# Fitting antibody loops to an EthD domain surface

This site on a bacterial EthD domain-containing protein mixes nonpolar side chains with exposed backbone and charged groups. An antibody Fv must cover the greasy patches while offering partners to polar groups that it shields from water. Every structure and binding change here comes from computer modelling, not measurement.

Target sequence: MEYYYKVKWGQQDEFIALYKKNHHPLLKVLVDAGYALSVHAAYPILHLPESARWDYRVTVVFRDAAIALSEPPPEWERARERLYPDQERFKQEEQRRFELLEAHWDVAVSDLDLD

Starting Fv: VH: EVQLVESGGGLVQPGGSLRLSCAASGFPFEFFTMNWVRQAPGKGLEWVGEIKSEVNDYTTHYAESVKGRFTISRDDSKNSLYLQMNSLKTEDTAVYYCARIPKFSIFVSSELLGPEPWGQGTTVTVSS VL: DIVMTQTPLSLSVTPGQPASISCKSSQSLLSEEGKNLLNWVLQKPGQSPQRLIYEASNRDSGVPDRFSGSGSGTDFTLKISRVEAEDVGVYYCMQTYGPVTFGQGTKLEIK

Predicted structure:
């Protein structure tokens, strides 16, 4: 899965700070539990036209499609409660993180064998 | 090309039993929570229950009106969903639909799942 | 269970005129991910239900842009900017925050 984030102008620093605080630790739990193989983040180093702009791309390689398509495994919920005991604050900060986006979209991808 | 086809409806007496089936095609059935929804004649839609995927241990949940009488099961090798209805009452008379009804997925946006078609339904009539 | 209350339960509209349907939930439908888990479903006469709107405001593919959803938390609205004859049917709001529940339905008729 590739997750694209187009952030409102001037909001990139707040967006990525909230992402690192409230989302990335949960994705790391999936990696540590073996549900995901890897998580990688990237940003463009050269200018993109505004109609094609994205500011951050996160790639998550799931072990299998069942994990991505099913309701979250119990380990996700348990980790969210453990890492964020103030659930109201967590909810407000996640709502803020999405409010900083101009657009967000997902792309389901598979490897193409070029040989 | 997502398709859901219900079958097994019919006429049954109060206190009787009936088993409904739903054949799924055009999507990876085994990964999704599946639902039964019913509609009594001239009435609105009523959720009956759900069965989750293997990742969620096939956990089931039921509407209060059917708890203890209805059992949802699935066979992922046959892409099939089932509803076992026991101790039927006249108020169970309805068209029964199977449906995918995606809940919010943390990992996949609803746009990627495409249209959410319902089956055309199977009619259950409970009457003396 | 989350109770969904629709108003009006019946609506008679002259073709080309707007229509508005309200849906209120007994608790907030806002998820931890900042999404309102409210859907709008249409059942046309003699047909199976079909989803029109997901996550309160997103149109499904093929749904005309005269349909729009809005609202957050507990109060939601479906609007049709200009009603056409093909829009006749029963409209349901449906929540997916908890165990699925539906509103009572709003029957839309052409006057």

Numbering runs sequentially along each chain, and antibody residues are marked heavy or light. Each mutant is built on, and compared with, the template: the best design so far.

## Heavy and light loops around the site

Heavy V55 rests against target A66 and S70, and heavy V108 against target A68 and L69. Is heavy V55->I + heavy V108->Y expected to keep, gain or lose binding?

Result: It is likely to keep it, and the template stays. The isoleucine shifts to target I67, and the tyrosine adds a hydrogen bond to the target L69 backbone. Heavy S109 loses its side-chain bond to target D106, which may offset that gain.

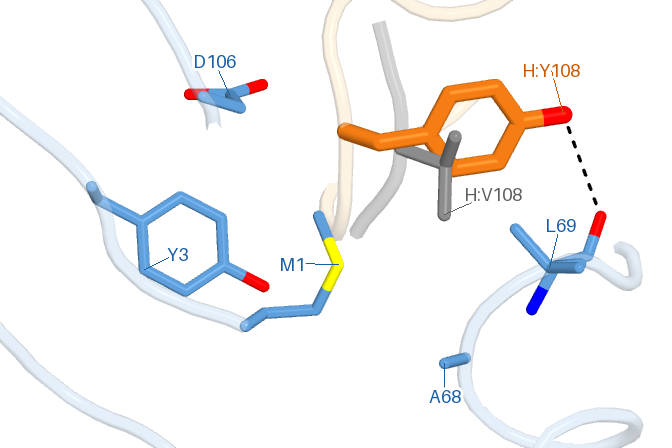
Heavy V108->Y near target A68, L69 and D106, with the old side chain gray, the new one orange and target residues blue. These views use one predicted model apiece and draw its polar contacts as dashes; the description keeps to bonds found in a majority of the models.

Light E33 sits near another negative charge, target E94. Should we expect light E33->F to leave binding intact or change it?

Result: Predicted binding is left intact, so the template stands. The like-charge pairing disappears and light E32 gains a salt bridge to target R80, but the ring only grazes target H23 and F98, perhaps burying too little to help.

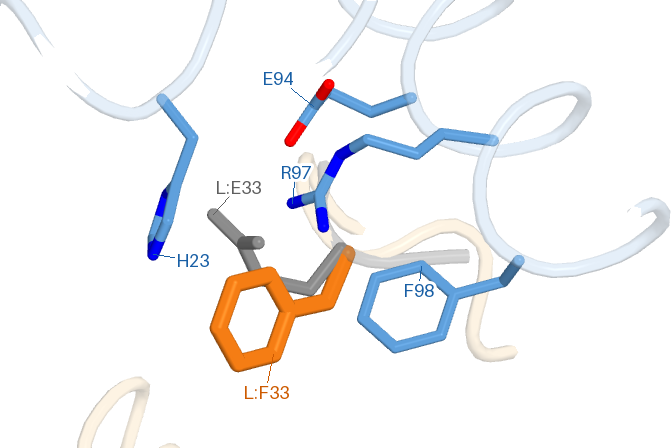
Light E33->F near target H23, E94 and F98.

## CDR-H1 and CDR-H2 beside target S70

Heavy P28 brushes target L69, and heavy S53 hydrogen-bonds to target S70. What happens to binding with heavy P28->L + heavy S53->Y?

Result: Predicted binding decreases, and the pair is dropped. No reliable pose emerges. Tyrosine may be too bulky for the serine's place, but neither substitution is tested alone.

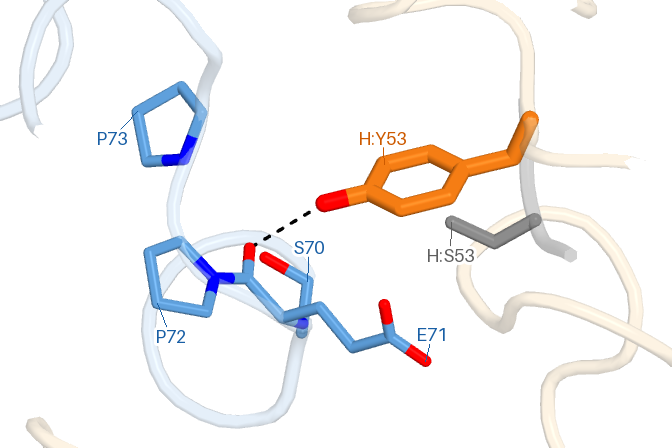
Heavy S53->Y near target S70, E71 and P72.

Heavy F31 covers target A65, A66 and L69, while its backbone bonds to target S70. Would heavy F31->R bind less well than the template?

Result: Yes, it is predicted to bind less well and is set aside. Its contacts cannot be placed with confidence, though a charged side chain plausibly suits this nonpolar patch poorly.

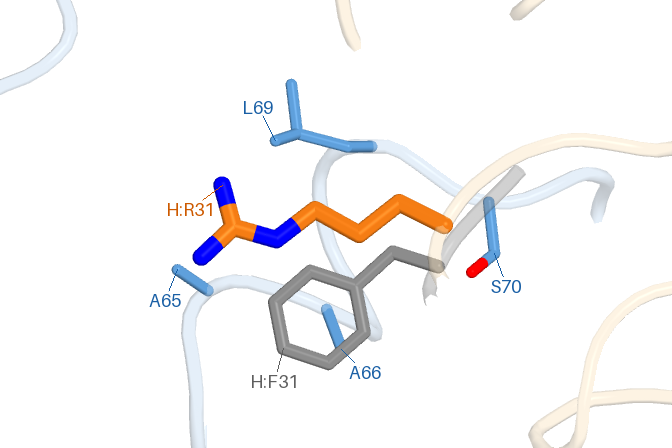
Heavy F31->R near target A65, A66, L69 and S70.

Heavy F31 still covers that patch, and heavy S109 bonds to target D106 through both backbone and side chain. Does heavy F31->L + heavy S109->H bind more or less avidly?

Result: Less avidly, by prediction, so the template holds. The pose is uncertain, and either the lost ring or the larger side chain beside target D106 could be responsible.

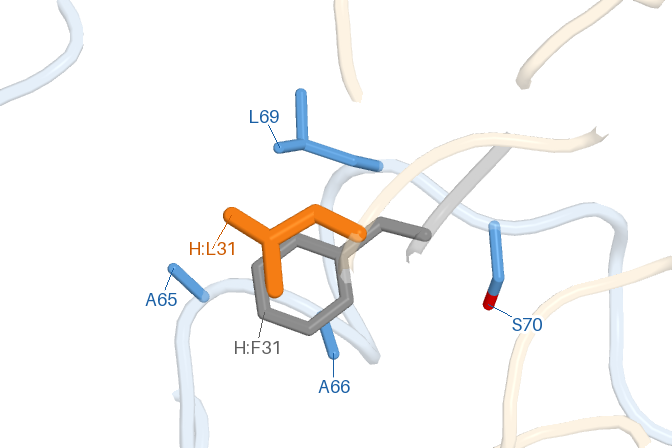
Heavy F31->L near target A65, A66 and L69.

Heavy N56 lies against target E71 and bonds to the backbone of target E71 and P72. Is heavy N56->R likely to keep, gain or lose binding?

Result: It is expected to keep it, and the template is unchanged. Arginine retains the bond to target P72 and forms a salt bridge with target E77. Heavy S53 loses its bond to target S70, so gains and losses may cancel.

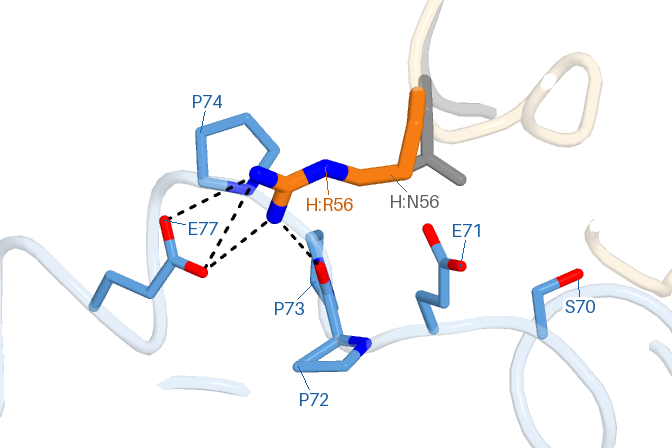
Heavy N56->R near target E71, P72 and E77.

## CDR-H3, CDR-L1 and the loop around target E71

Heavy F107, in CDR-H3, nestles among target L30, F62, A68 and W76, with a backbone bond to target Y3. Light E32 leans on target R80 and F90. What does heavy F107->L + light E32->Y do to binding?

Result: Predicted binding increases, and this mutant becomes the template. Leucine keeps target Y3, L30 and F62 as partners, while tyrosine adds packing on target K91. Heavy E50 also no longer sits close to the like charge of target E71. Either substitution could supply the benefit.

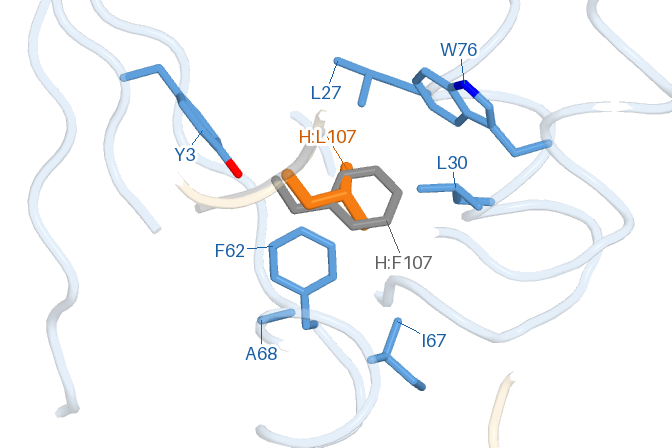
Heavy F107->L among target Y3, L30, F62, A68 and W76.

Heavy T33, in CDR-H1, hydrogen-bonds to target E71. Would heavy T33->R bind less well than the template?

Result: No, about as well in the model, and it is not adopted. Arginine forms a salt bridge with target E71 while heavy K52 loses its own, suggesting that one positive partner merely replaces another.

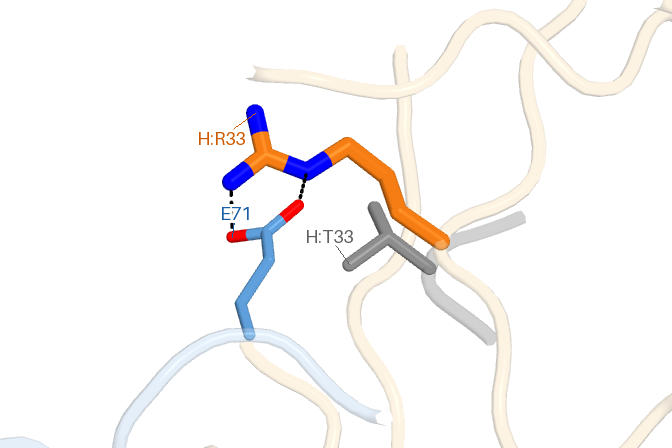
Heavy T33->R beside target E71.

Heavy L107 touches target L30 and F62, whereas heavy G114 has no lasting target contact. Does heavy L107->F + heavy G114->R bind more or less avidly?

Result: About equally avidly, as computed, so leucine and glycine stay. The ring also reaches target A68, P72, P73 and W76, while arginine finds no steady target partner. The pocket appears to accept either nonpolar residue, and broader contact need not mean improvement.

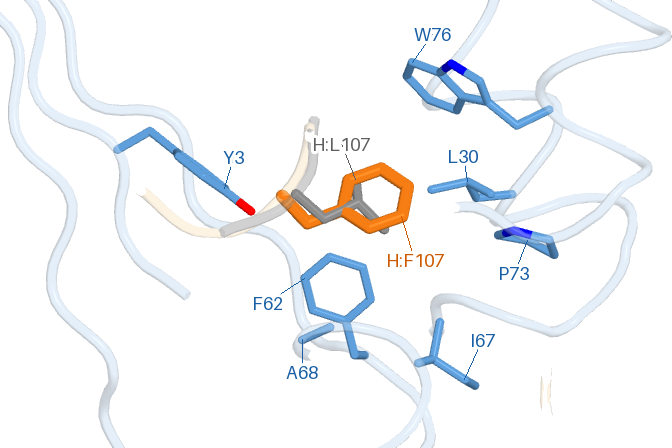
Heavy L107->F among target L30, F62, A68, P73 and W76.

Heavy T33 bonds to target E71, and light Y32 lies across target R80, F90 and K91. Should heavy T33->H + light Y32->F keep, gain or lose binding?

Result: It is predicted to lose binding and is discarded. Both new residues retain the old partners, but heavy F31 and heavy S53 lose their bonds to target S70. Histidine may crowd that region, although the missing tyrosine hydroxyl could also matter.

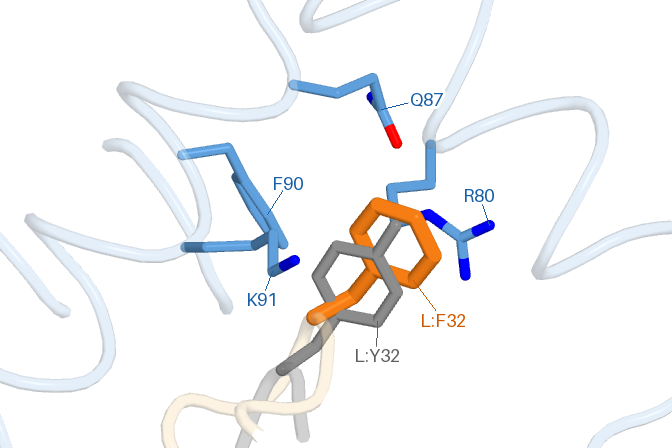
Light Y32->F near target R80, Q87, F90 and K91.

In the template, heavy I106 contacts target H23 and W76. Should we expect heavy I106->P to leave binding intact or change it?

Result: Modelled binding changes for the better, and proline joins the template. It sits against target P72 and W76, while heavy L107 gains contact with target W76 and heavy V108 with target M1. Proline restricts the backbone and may hold CDR-H3 in a shape that seats its neighbours well.

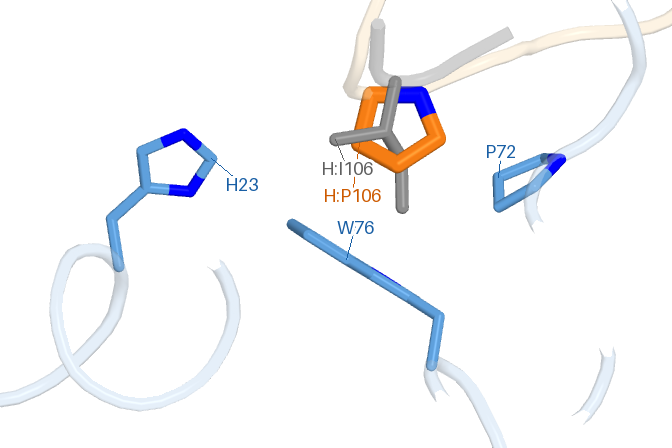
Heavy I106->P near target H23, P72 and W76.

Heavy P106 meets target P72 and W76, and light E33 now rests on target F98. What happens to binding with heavy P106->I + light E33->L?

Result: Computed binding decreases, and the template stays. Isoleucine keeps the proline's partners, but heavy L107 loses contact with target P72, and light L33 only skims target F98. Undoing the proline probably contributes, given its effect alone.

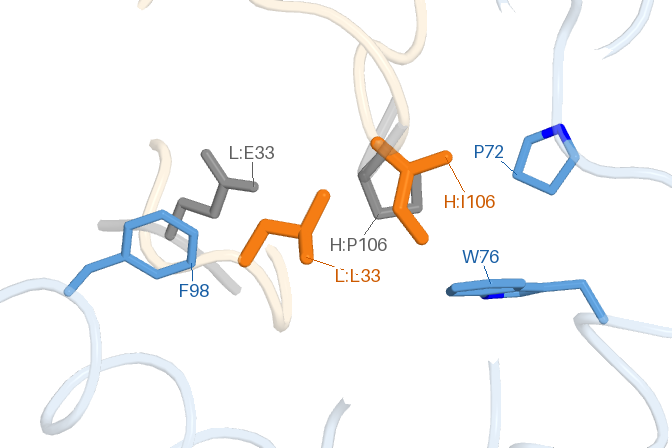
Heavy P106->I + light E33->L with target P72, W76 and F98.

Heavy F31 covers target A65, A66 and L69. Light Y32 contacts target R80, F90 and K91 and shares a backbone bond with target Q95. Would heavy F31->P + light Y32->E bind less well?

Result: No, it is predicted to bind better, and both are carried forward. Proline keeps target A66, L69 and the backbone bond to target S70. The restored glutamate forms a salt bridge with target R80 and a hydrogen bond with target W76. A stiffer CDR-H1, charge pairing or both may explain the gain.

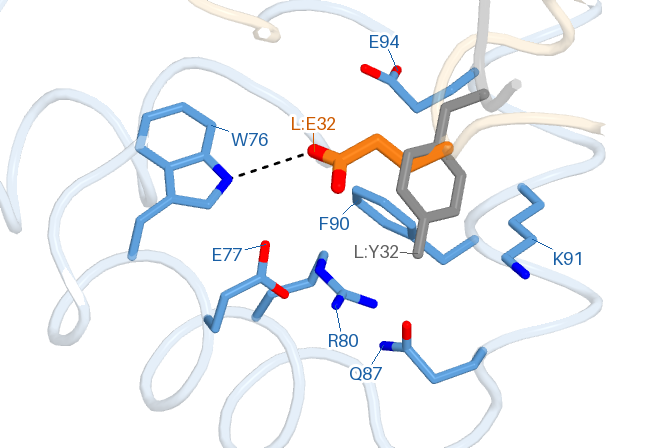
Light Y32->E near target W76, R80, F90 and K91.

## The nonpolar pocket and the helix facing CDR-L1

Heavy L107 sits among target L30, F62 and W76, and heavy L112 lies against target D106. Does heavy L107->E + heavy L112->Y bind more or less avidly?

Result: Far less avidly, by prediction, and the pair is rejected. Glutamate adds a bond to target Y3 but gives up the nonpolar packing, and tyrosine scarcely reaches target W105 and D106. Placing a charge in a greasy pocket is a likely cost, though it is not isolated here.

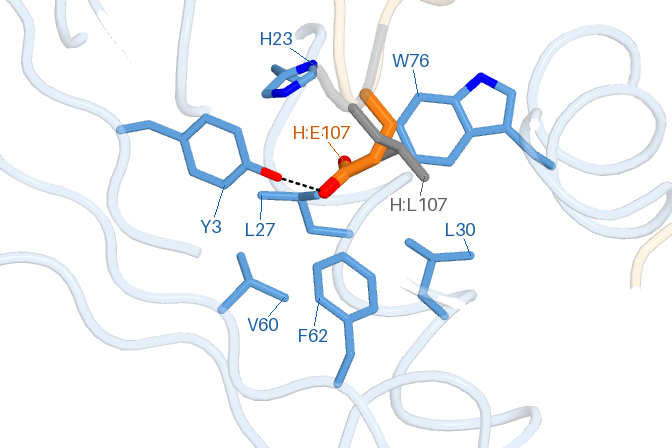
Heavy L107->E among target Y3, L30, F62 and W76.

Heavy L107 occupies the same pocket, while light G34 hardly reaches target Q95. Is heavy L107->M + light G34->Y expected to keep, gain or lose binding?

Result: It is expected to lose binding, so neither is kept. Methionine contacts target F62, A68 and P73 but leaves target L30 and W76. Tyrosine meets target Q95 and bonds to target E99. Poorer pocket filling may outweigh those additions, or the tyrosine may carry its own cost.

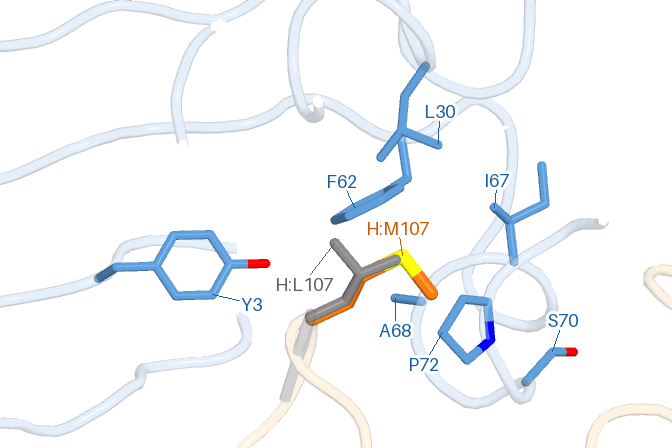
Heavy L107->M among target Y3, L30, F62 and A68.

Light G34 has no side chain to offer nearby target Q95. Should light G34->V leave binding intact or change it?

Result: Predicted binding changes for the better, and valine is kept. It presses against target Q95, while the backbones of light L30 and light S31 gain bonds to target K91 and Q95, respectively. A compact branched side chain may settle CDR-L1 against the helix.

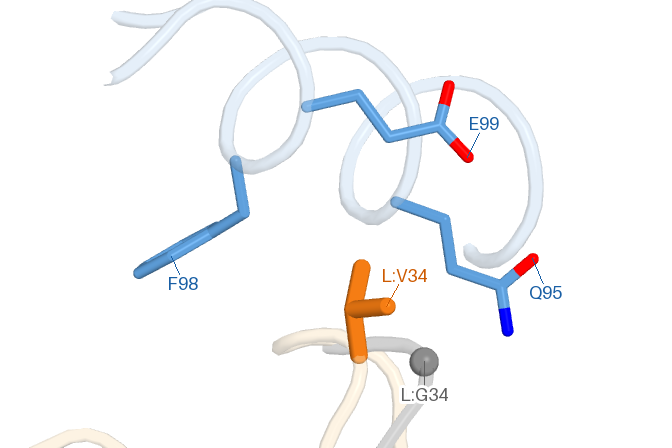
Light G34->V near target Q95, F98 and E99.

## The whole interface

The best design overall carries heavy F31->P + heavy I106->P + heavy F107->L + light G34->V. Its interface is modelled with confidence, and it is predicted to bind far better than the start.

Final Fv: VH: EVQLVESGGGLVQPGGSLRLSCAASGFPFEPFTMNWVRQAPGKGLEWVGEIKSEVNDYTTHYAESVKGRFTISRDDSKNSLYLQMNSLKTEDTAVYYCARIPKFSPLVSSELLGPEPWGQGTTVTVSS VL: DIVMTQTPLSLSVTPGQPASISCKSSQSLLSEEVKNLLNWVLQKPGQSPQRLIYEASNRDSGVPDRFSGSGSGTDFTLKISRVEAEDVGVYYCMQTYGPVTFGQGTKLEIK

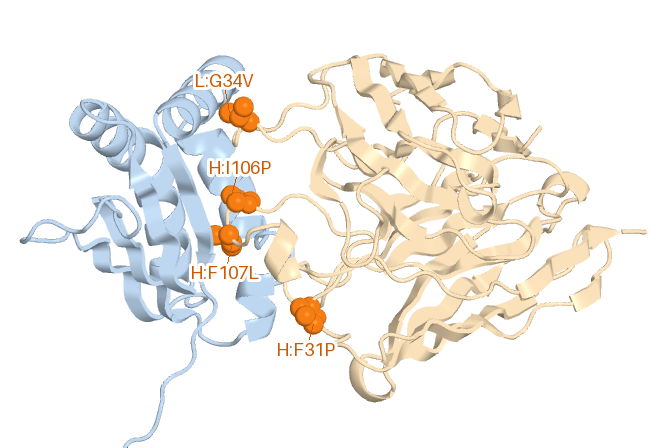
The final complex, with the target pale blue, the binder pale orange and side chains that differ from the start as orange spheres.

The predictions favor leucine or phenylalanine at heavy 107, facing target L30, F62 and W76, with proline beside it at heavy 106. They favor valine over glycine at light 34, against target Q95. Proline at heavy 31 and glutamate at light 32 are supported as a pair. The best model also keeps heavy T33, K52, S53 and N56 as polar partners for target S70 and E71, along with backbone bonds from CDR-H3 to target Y3 and D106.

The predictions argue against arginine at heavy 31 and, from paired substitutions only, against glutamate or methionine at heavy 107 and bulky rings at heavy 53, 109 and 112. New salt bridges from heavy 33 or 56 bring no computed advantage, apparently because they come at the expense of existing bonds.